Antibody mutations against a Fusarium Zn(2)-C6 domain protein

The target is a Zn(2)-C6 fungal-type domain-containing protein from Fusarium oxysporum, and the sequence here may be just one domain of it.

Target sequence: MSSRISKSINRKTEERKFLAESIELSREFADMPCSYCFKHQKECLMTADSSRCSECVRRGRSCDGTRVASSLKKLISQEKKLDKDEEEAGEDLLKLHEELAAL

The site centres on the target's helical stretch from S35 to H40 and the loop residues Q41, K42 and E43. Target F29, P33 and F38 offer nonpolar surface, while K39, K42, R59 and R61 carry positive charge. The binder is an antibody Fv, with its heavy and light chains each numbered sequentially.

Starting design: VH: EVQLLESGGGLEQPGGSLRLSCVVSGFTFSNSIMNWVRQAPGKGLEWVAAISPREGMKYHADSVKGRFTISRDDSKNTLFLQMNNLRAEDTAVYYCTTPGLPKSSTGLDFWGQGTLVTVSS VL: DIVMTQSPLSLPVSPGEPASISCRSTQSLLDDGENYLDWYLQKPGQSPQLLIYLASNRYSGVPDRFSGSGSGTYFTLKISRVEAEDFGVYYCVQRYEPSYTFGQGTKLEIK

Here is the predicted structure of the unmutated complex.
């Protein structure tokens, strides 16, 4: 009984180590680091396919880190670009109005 | 090669404000945790503030809470410290610093050279 | 806040002699099997540099004459044989939780 429990614990630890190493090799960072990683000043590495960062995988603990889906990142980036373009267009329009008023 | 370059220090009166900057190069700034650590003349090190990637989380030391605000602009690879309501005890060299070896959970690997803030009447 | 207390605060040593610096915390720095305690050296006129992380791991490029040990609330940095470039101020720091706190520093100086 003790030997079987010890073997099961070792296998889970080895499986977590392997998975954690694969995440670490990706060098992909969480968009929001988990609380464990941030409070301890650790890099929080997380692939798009993982629900946990490498540190939490190694430790067998739940993870509150997040990875934003690529499609959502694209939408956020597009929104920021549109906001910037809108701001620039407004400035251009104001400049044109000022030029016309001076005539 | 990683470089951290602080600026914005200077002489200020109590109650005044300063904004420190730290420009980062040679490293993927947007993925990093960034910190400010200060050292009063002839004294030891004191951690001031930390910020996560994308400004998701921030910590400030109790000594500066409500007066200092850490922030970042990832598009310019720049870390900021807005210091308001300055006090004489805020006089120090301010370092920006960050953890980061590619493979490890090390301590603060990279430090700038520091920028001096002096608060006196 | 977790208070970090270093001893001694000043350590005169001749080159070639061993040195030992202790660091004590007001609470355990052990979290999930790791001790969140690091050691830094600040040489005169320089920024701090990392020596030891997580109590006992030498940072890349740090000579093996430096060793860290300890667990929980008591930690030790040892230099087996002090070299000329080792003089400066040594700090321990906890990164168990913010506010991250440094010890007062130990000045290693020529005897």

Every structure and outcome here is computed, and nothing has been measured. Each mutant is made from the working design, the best so far, and compared with it.

1. Heavy I51F comes out far behind the starting design in the prediction. The CDR-H2 isoleucine only grazes target F38, and the mutant cannot be placed reliably on the target. So slight a contact does not explain the loss, though the larger ring may disturb the antibody's own packing.

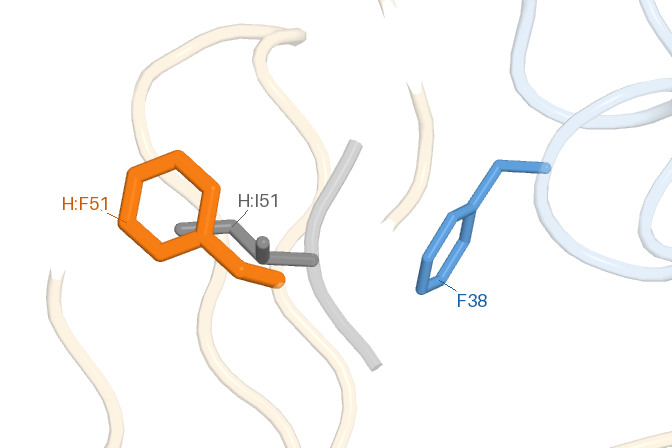
Heavy I51F beside target F38, with the old side chain in gray, the new one in orange and the target in blue. Here and below, any dashes link polar atoms that lie close in one sampled model; a bond that most other predictions lack is treated as absent in the text.

2. Light Y100S is expected to be a much weaker binder. This CDR-L3 tyrosine hydrogen-bonds to the backbone of target F38 and K39 and rests against K39 and Q41. The mutant has no dependable binding geometry. Serine keeps a hydroxyl, but is probably too short to reach that backbone or replace the ring's packing.

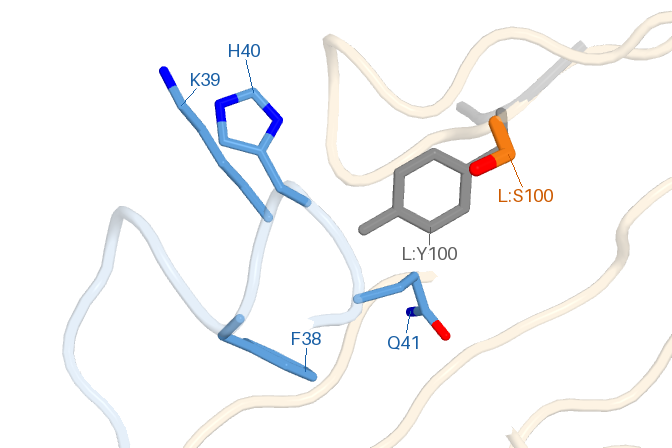
Light Y100S laid onto the working design's pose, with target F38, K39, H40 and Q41.

3. Heavy A50G falls behind in the prediction. The alanine methyl in CDR-H2 lies against target F38, and without it the placement of the antibody is uncertain. Glycine likely leaves a gap beside the ring and loosens the backbone.

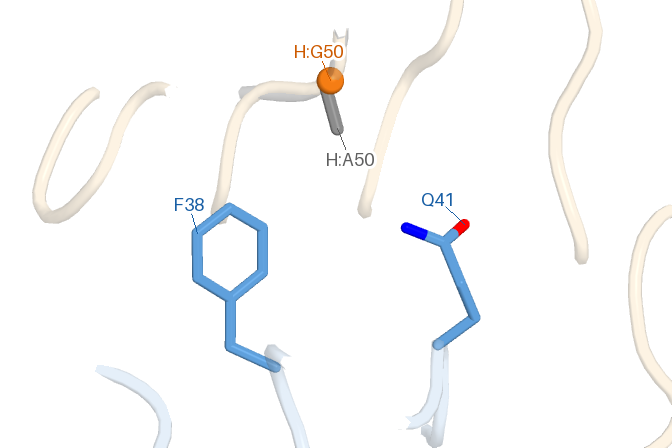
Heavy A50G overlaid on the working design's pose, near target F38 and Q41.

4. With light Y36R, a weaker binder is expected. The CDR-L1 tyrosine hydrogen-bonds to the target's Y36 and K42 and leans on its H40 and K42, whereas the mutant yields no trustworthy complex. Arginine gives up the ring, and its positive charge plausibly sits poorly near target K42 and R59.

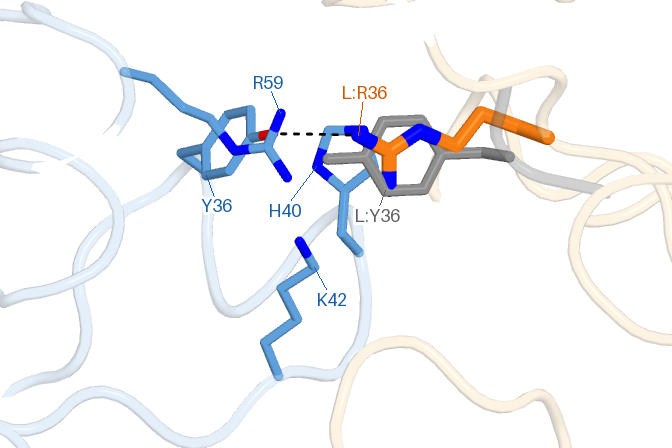
Light Y36R among target Y36, H40, K42 and R59.

5. The prediction puts heavy N35L far behind. Asparagine in CDR-H1 forms a hydrogen bond with target Q41, a natural pairing for two amides. Leucine is similar in size but its side chain cannot make that bond, which may be why no convincing pose emerges.

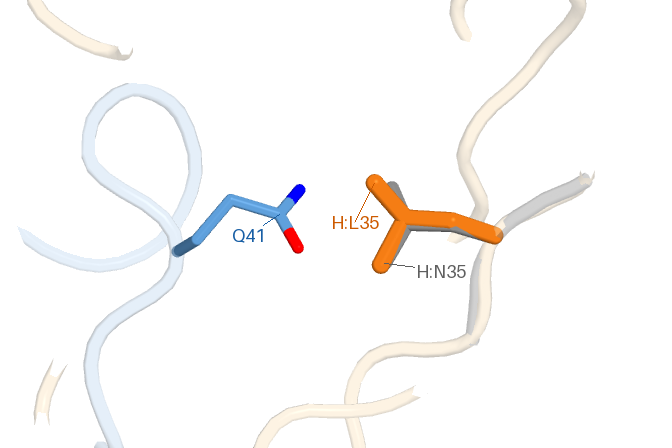
Heavy N35L placed on the working design's pose, next to target Q41.

6. Heavy I33A is expected to bind more weakly. The branched CDR-H1 side chain touches both target F38 and Q41. The mutant's contacts cannot be assigned with confidence, but a lone methyl is presumably too small to span the two.

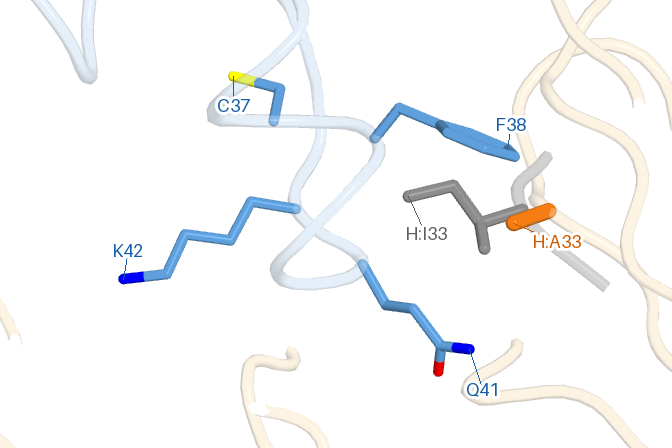
Heavy I33A with target C37, F38, Q41 and K42.

7. Light P98F comes out ahead in the prediction and becomes the working design. Proline in CDR-L3 meets only target K39, while phenylalanine lies against both K39 and F38. Elsewhere, heavy L108 gains packing with target Q41, and light Y100 gains a hydrogen bond to it. Hydrogen bonds are lost between the light Y96 backbone and target H40, and between light Y100 and the target F38 backbone. Better enclosure of target F38 and Q41 seems to outweigh those losses.

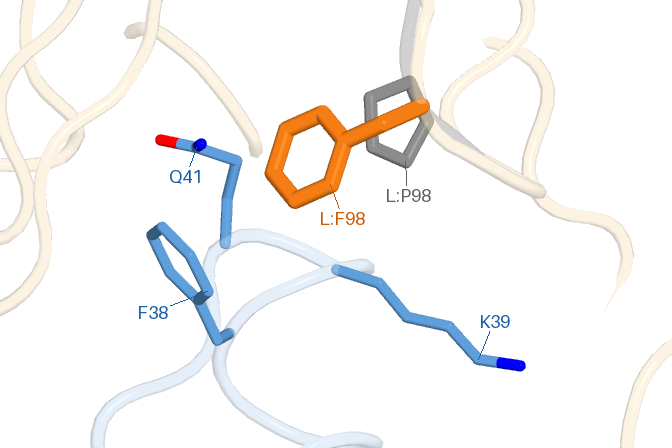
Light P98F beside target F38, K39 and Q41.

8. Light R95S trails the new working design by a wide margin in the prediction. This CDR-L3 arginine bonds through its own backbone to target H40, hydrogen-bonds to that residue's backbone, and lies along target Q41. Serine leaves the complex poorly defined. Since the arginine forms no salt bridge with the target, its reach and hydrogen bonding may matter more than its charge.

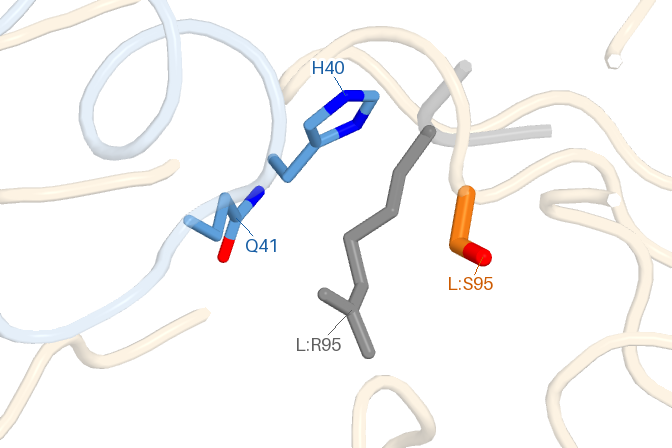
Light R95S with target H40 and Q41.

9. Heavy P99L gives what is expected to be a weaker binder. The CDR-H3 proline sits against target Q41, which leucine, although larger, hardly reaches. The pose shifts, light Y36 loses its hydrogen bond to target K42, and light R95 loses its packing with target Q41. The rigid proline may hold a loop shape that supports contacts from both chains.

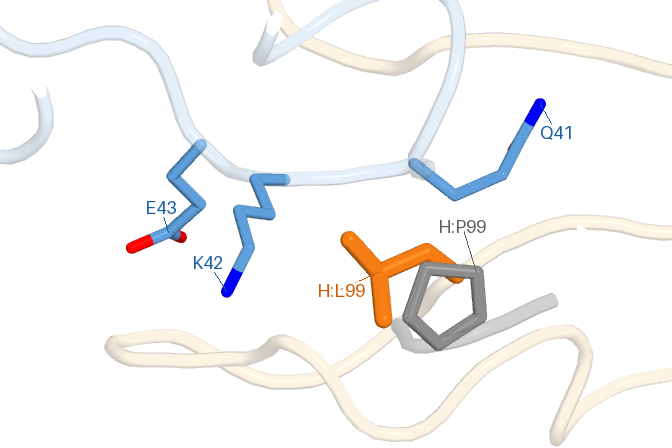
Heavy P99L near target Q41, K42 and E43.

10. Light Y36L lands far behind in the prediction, with no reliable placement. Leucine keeps nonpolar bulk but cannot reproduce the hydrogen bonds to target Y36 and K42. Together with the arginine mutant, this suggests that the position suits a flat ring tipped with a hydroxyl.

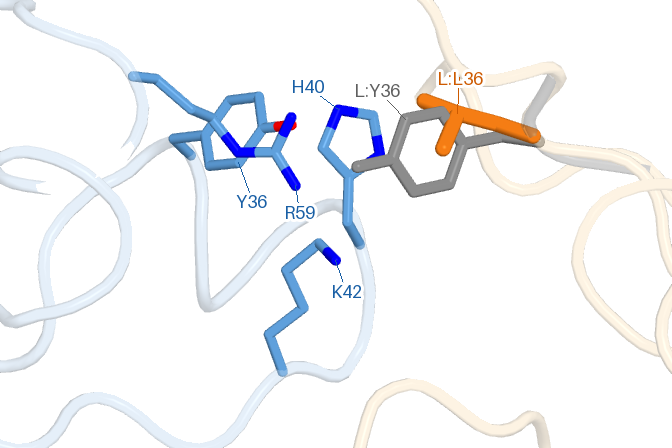
Light Y36L laid onto the working design's pose, with target Y36, H40, K42 and R59.

11. For heavy S105W, the expectation is weaker binding. The small CDR-H3 serine fits against target K42, but tryptophan only brushes it, and a new hydrogen bond from heavy R54 to the target D31 backbone does not compensate. The indole may be too bulky to settle where serine does.

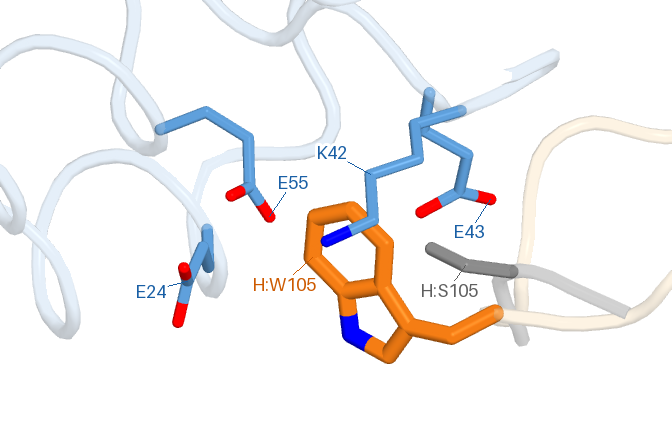
Heavy S105W, with the earlier binder laid onto the new pose, near target E24, K42, E43 and E55.

12. Heavy M57R is expected to be a stronger binder and is carried forward with light P98F. Methionine in CDR-H2 makes only packing contacts, with target P33 and F38. Arginine keeps the F38 contact, extends along target M32 and S35, hydrogen-bonds to the backbone of P33 and D64, and forms a salt bridge with D64. Its long stem apparently does the work of methionine while its charged tip finds polar partners.

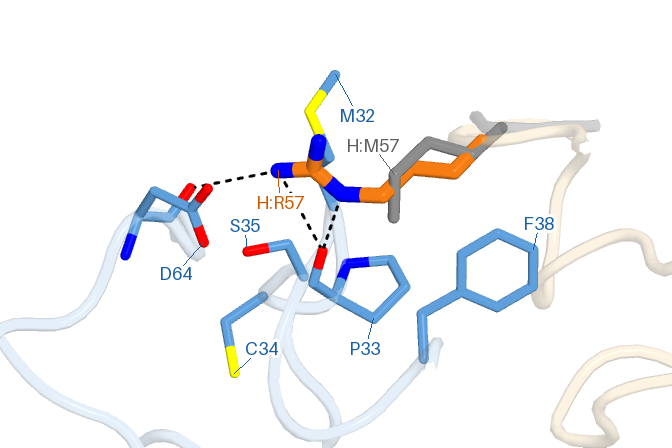
Heavy M57R among target M32, P33, C34, S35, F38 and D64.

13. Heavy K103L drops far behind in the prediction. The CDR-H3 lysine makes only glancing contact with target R27 and E43, and the mutant's position is uncertain. Direct contacts do not account for so large an effect, although attraction to nearby acidic residues could contribute.

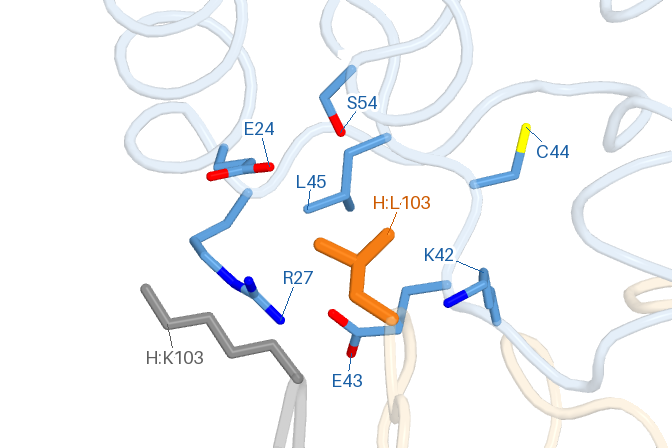
Heavy K103L overlaid on the working design's pose, with target E24, R27, K42, E43, C44, L45 and S54.

14. A much weaker binder is expected from light Y100L. In the working design, the tyrosine hydrogen-bonds to target Q41 and the K39 backbone while packing against both residues. Leucine, like serine, gives no dependable complex, which suggests that neither nonpolar bulk nor a hydroxyl is enough alone.

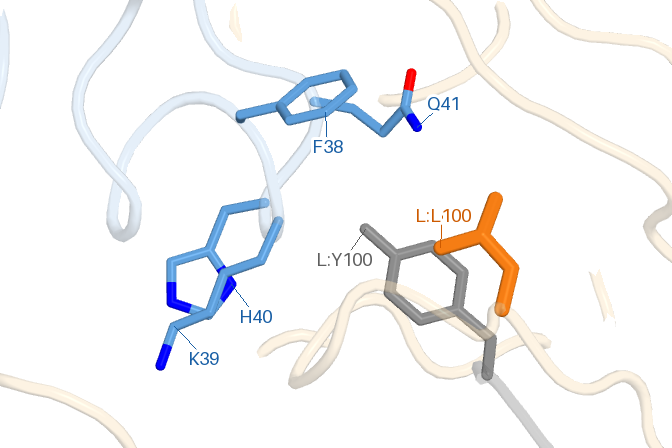
Light Y100L beside target F38, K39, H40 and Q41.

15. Heavy P102G moves ahead in the prediction and joins the working design. This CDR-H3 proline has a backbone hydrogen bond to target R27 in the starting design, but by this stage it merely skims target E43. Glycine bonds to E43 through its backbone. It supplies both flexibility and the amide hydrogen that proline lacks, and either could enable the bond.

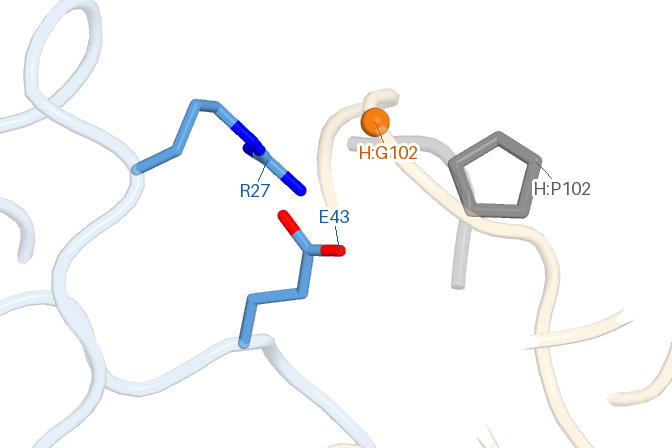
Heavy P102G with target R27 and E43.

16. Heavy S52L comes out far behind in the prediction. Serine in CDR-H2 nestles against target P33 and F38, whereas the mutant finds no credible pose. The neighbours are nonpolar, but there is probably too little room for leucine.

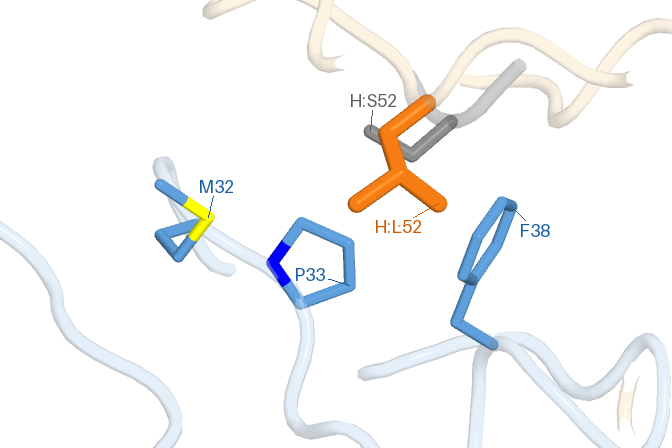
Heavy S52L placed on the working design's pose, near target M32, P33 and F38.

The best design overall is light P98F + heavy M57R + heavy P102G. It comes out far ahead of the start in the prediction, and its interface is modelled with moderate confidence.

Final design: VH: EVQLLESGGGLEQPGGSLRLSCVVSGFTFSNSIMNWVRQAPGKGLEWVAAISPREGRKYHADSVKGRFTISRDDSKNTLFLQMNNLRAEDTAVYYCTTPGLGKSSTGLDFWGQGTLVTVSS VL: DIVMTQSPLSLPVSPGEPASISCRSTQSLLDDGENYLDWYLQKPGQSPQLLIYLASNRYSGVPDRFSGSGSGTYFTLKISRVEAEDFGVYYCVQRYEFSYTFGQGTKLEIK

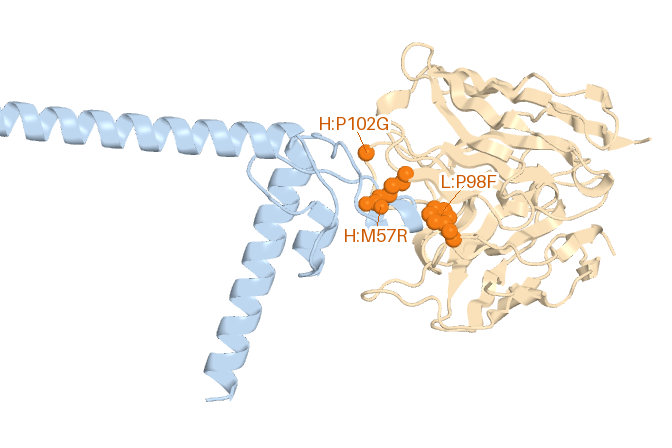
The whole final complex, with the target in pale blue, the binder in pale orange and the side chains that differ from the start as orange spheres.

The predictions favor a binder that encloses target F38 and Q41 and hydrogen-bonds along the stretch from K39 to E43. Around target F38, they prefer an aromatic ring at light 98, a branched nonpolar side chain at heavy 33, a methyl at heavy 50 and a small residue at heavy 52. Target Q41 and its neighbours are best served by an amide at heavy 35, proline at heavy 99, arginine at light 95 and tyrosines at light 36 and 100.

At the edges, the predictions favor arginine at heavy 57 facing target D64, glycine at heavy 102, lysine at heavy 103 and a small side chain at heavy 105. Acidic light D31, D32 and E34 pair with the target's basic residues in the model, though no mutant tests them. The changes to avoid are removing the central hydrogen-bonding groups, trimming the side chains that cover target F38, and adding bulk at heavy 51, 52, 99 or 105.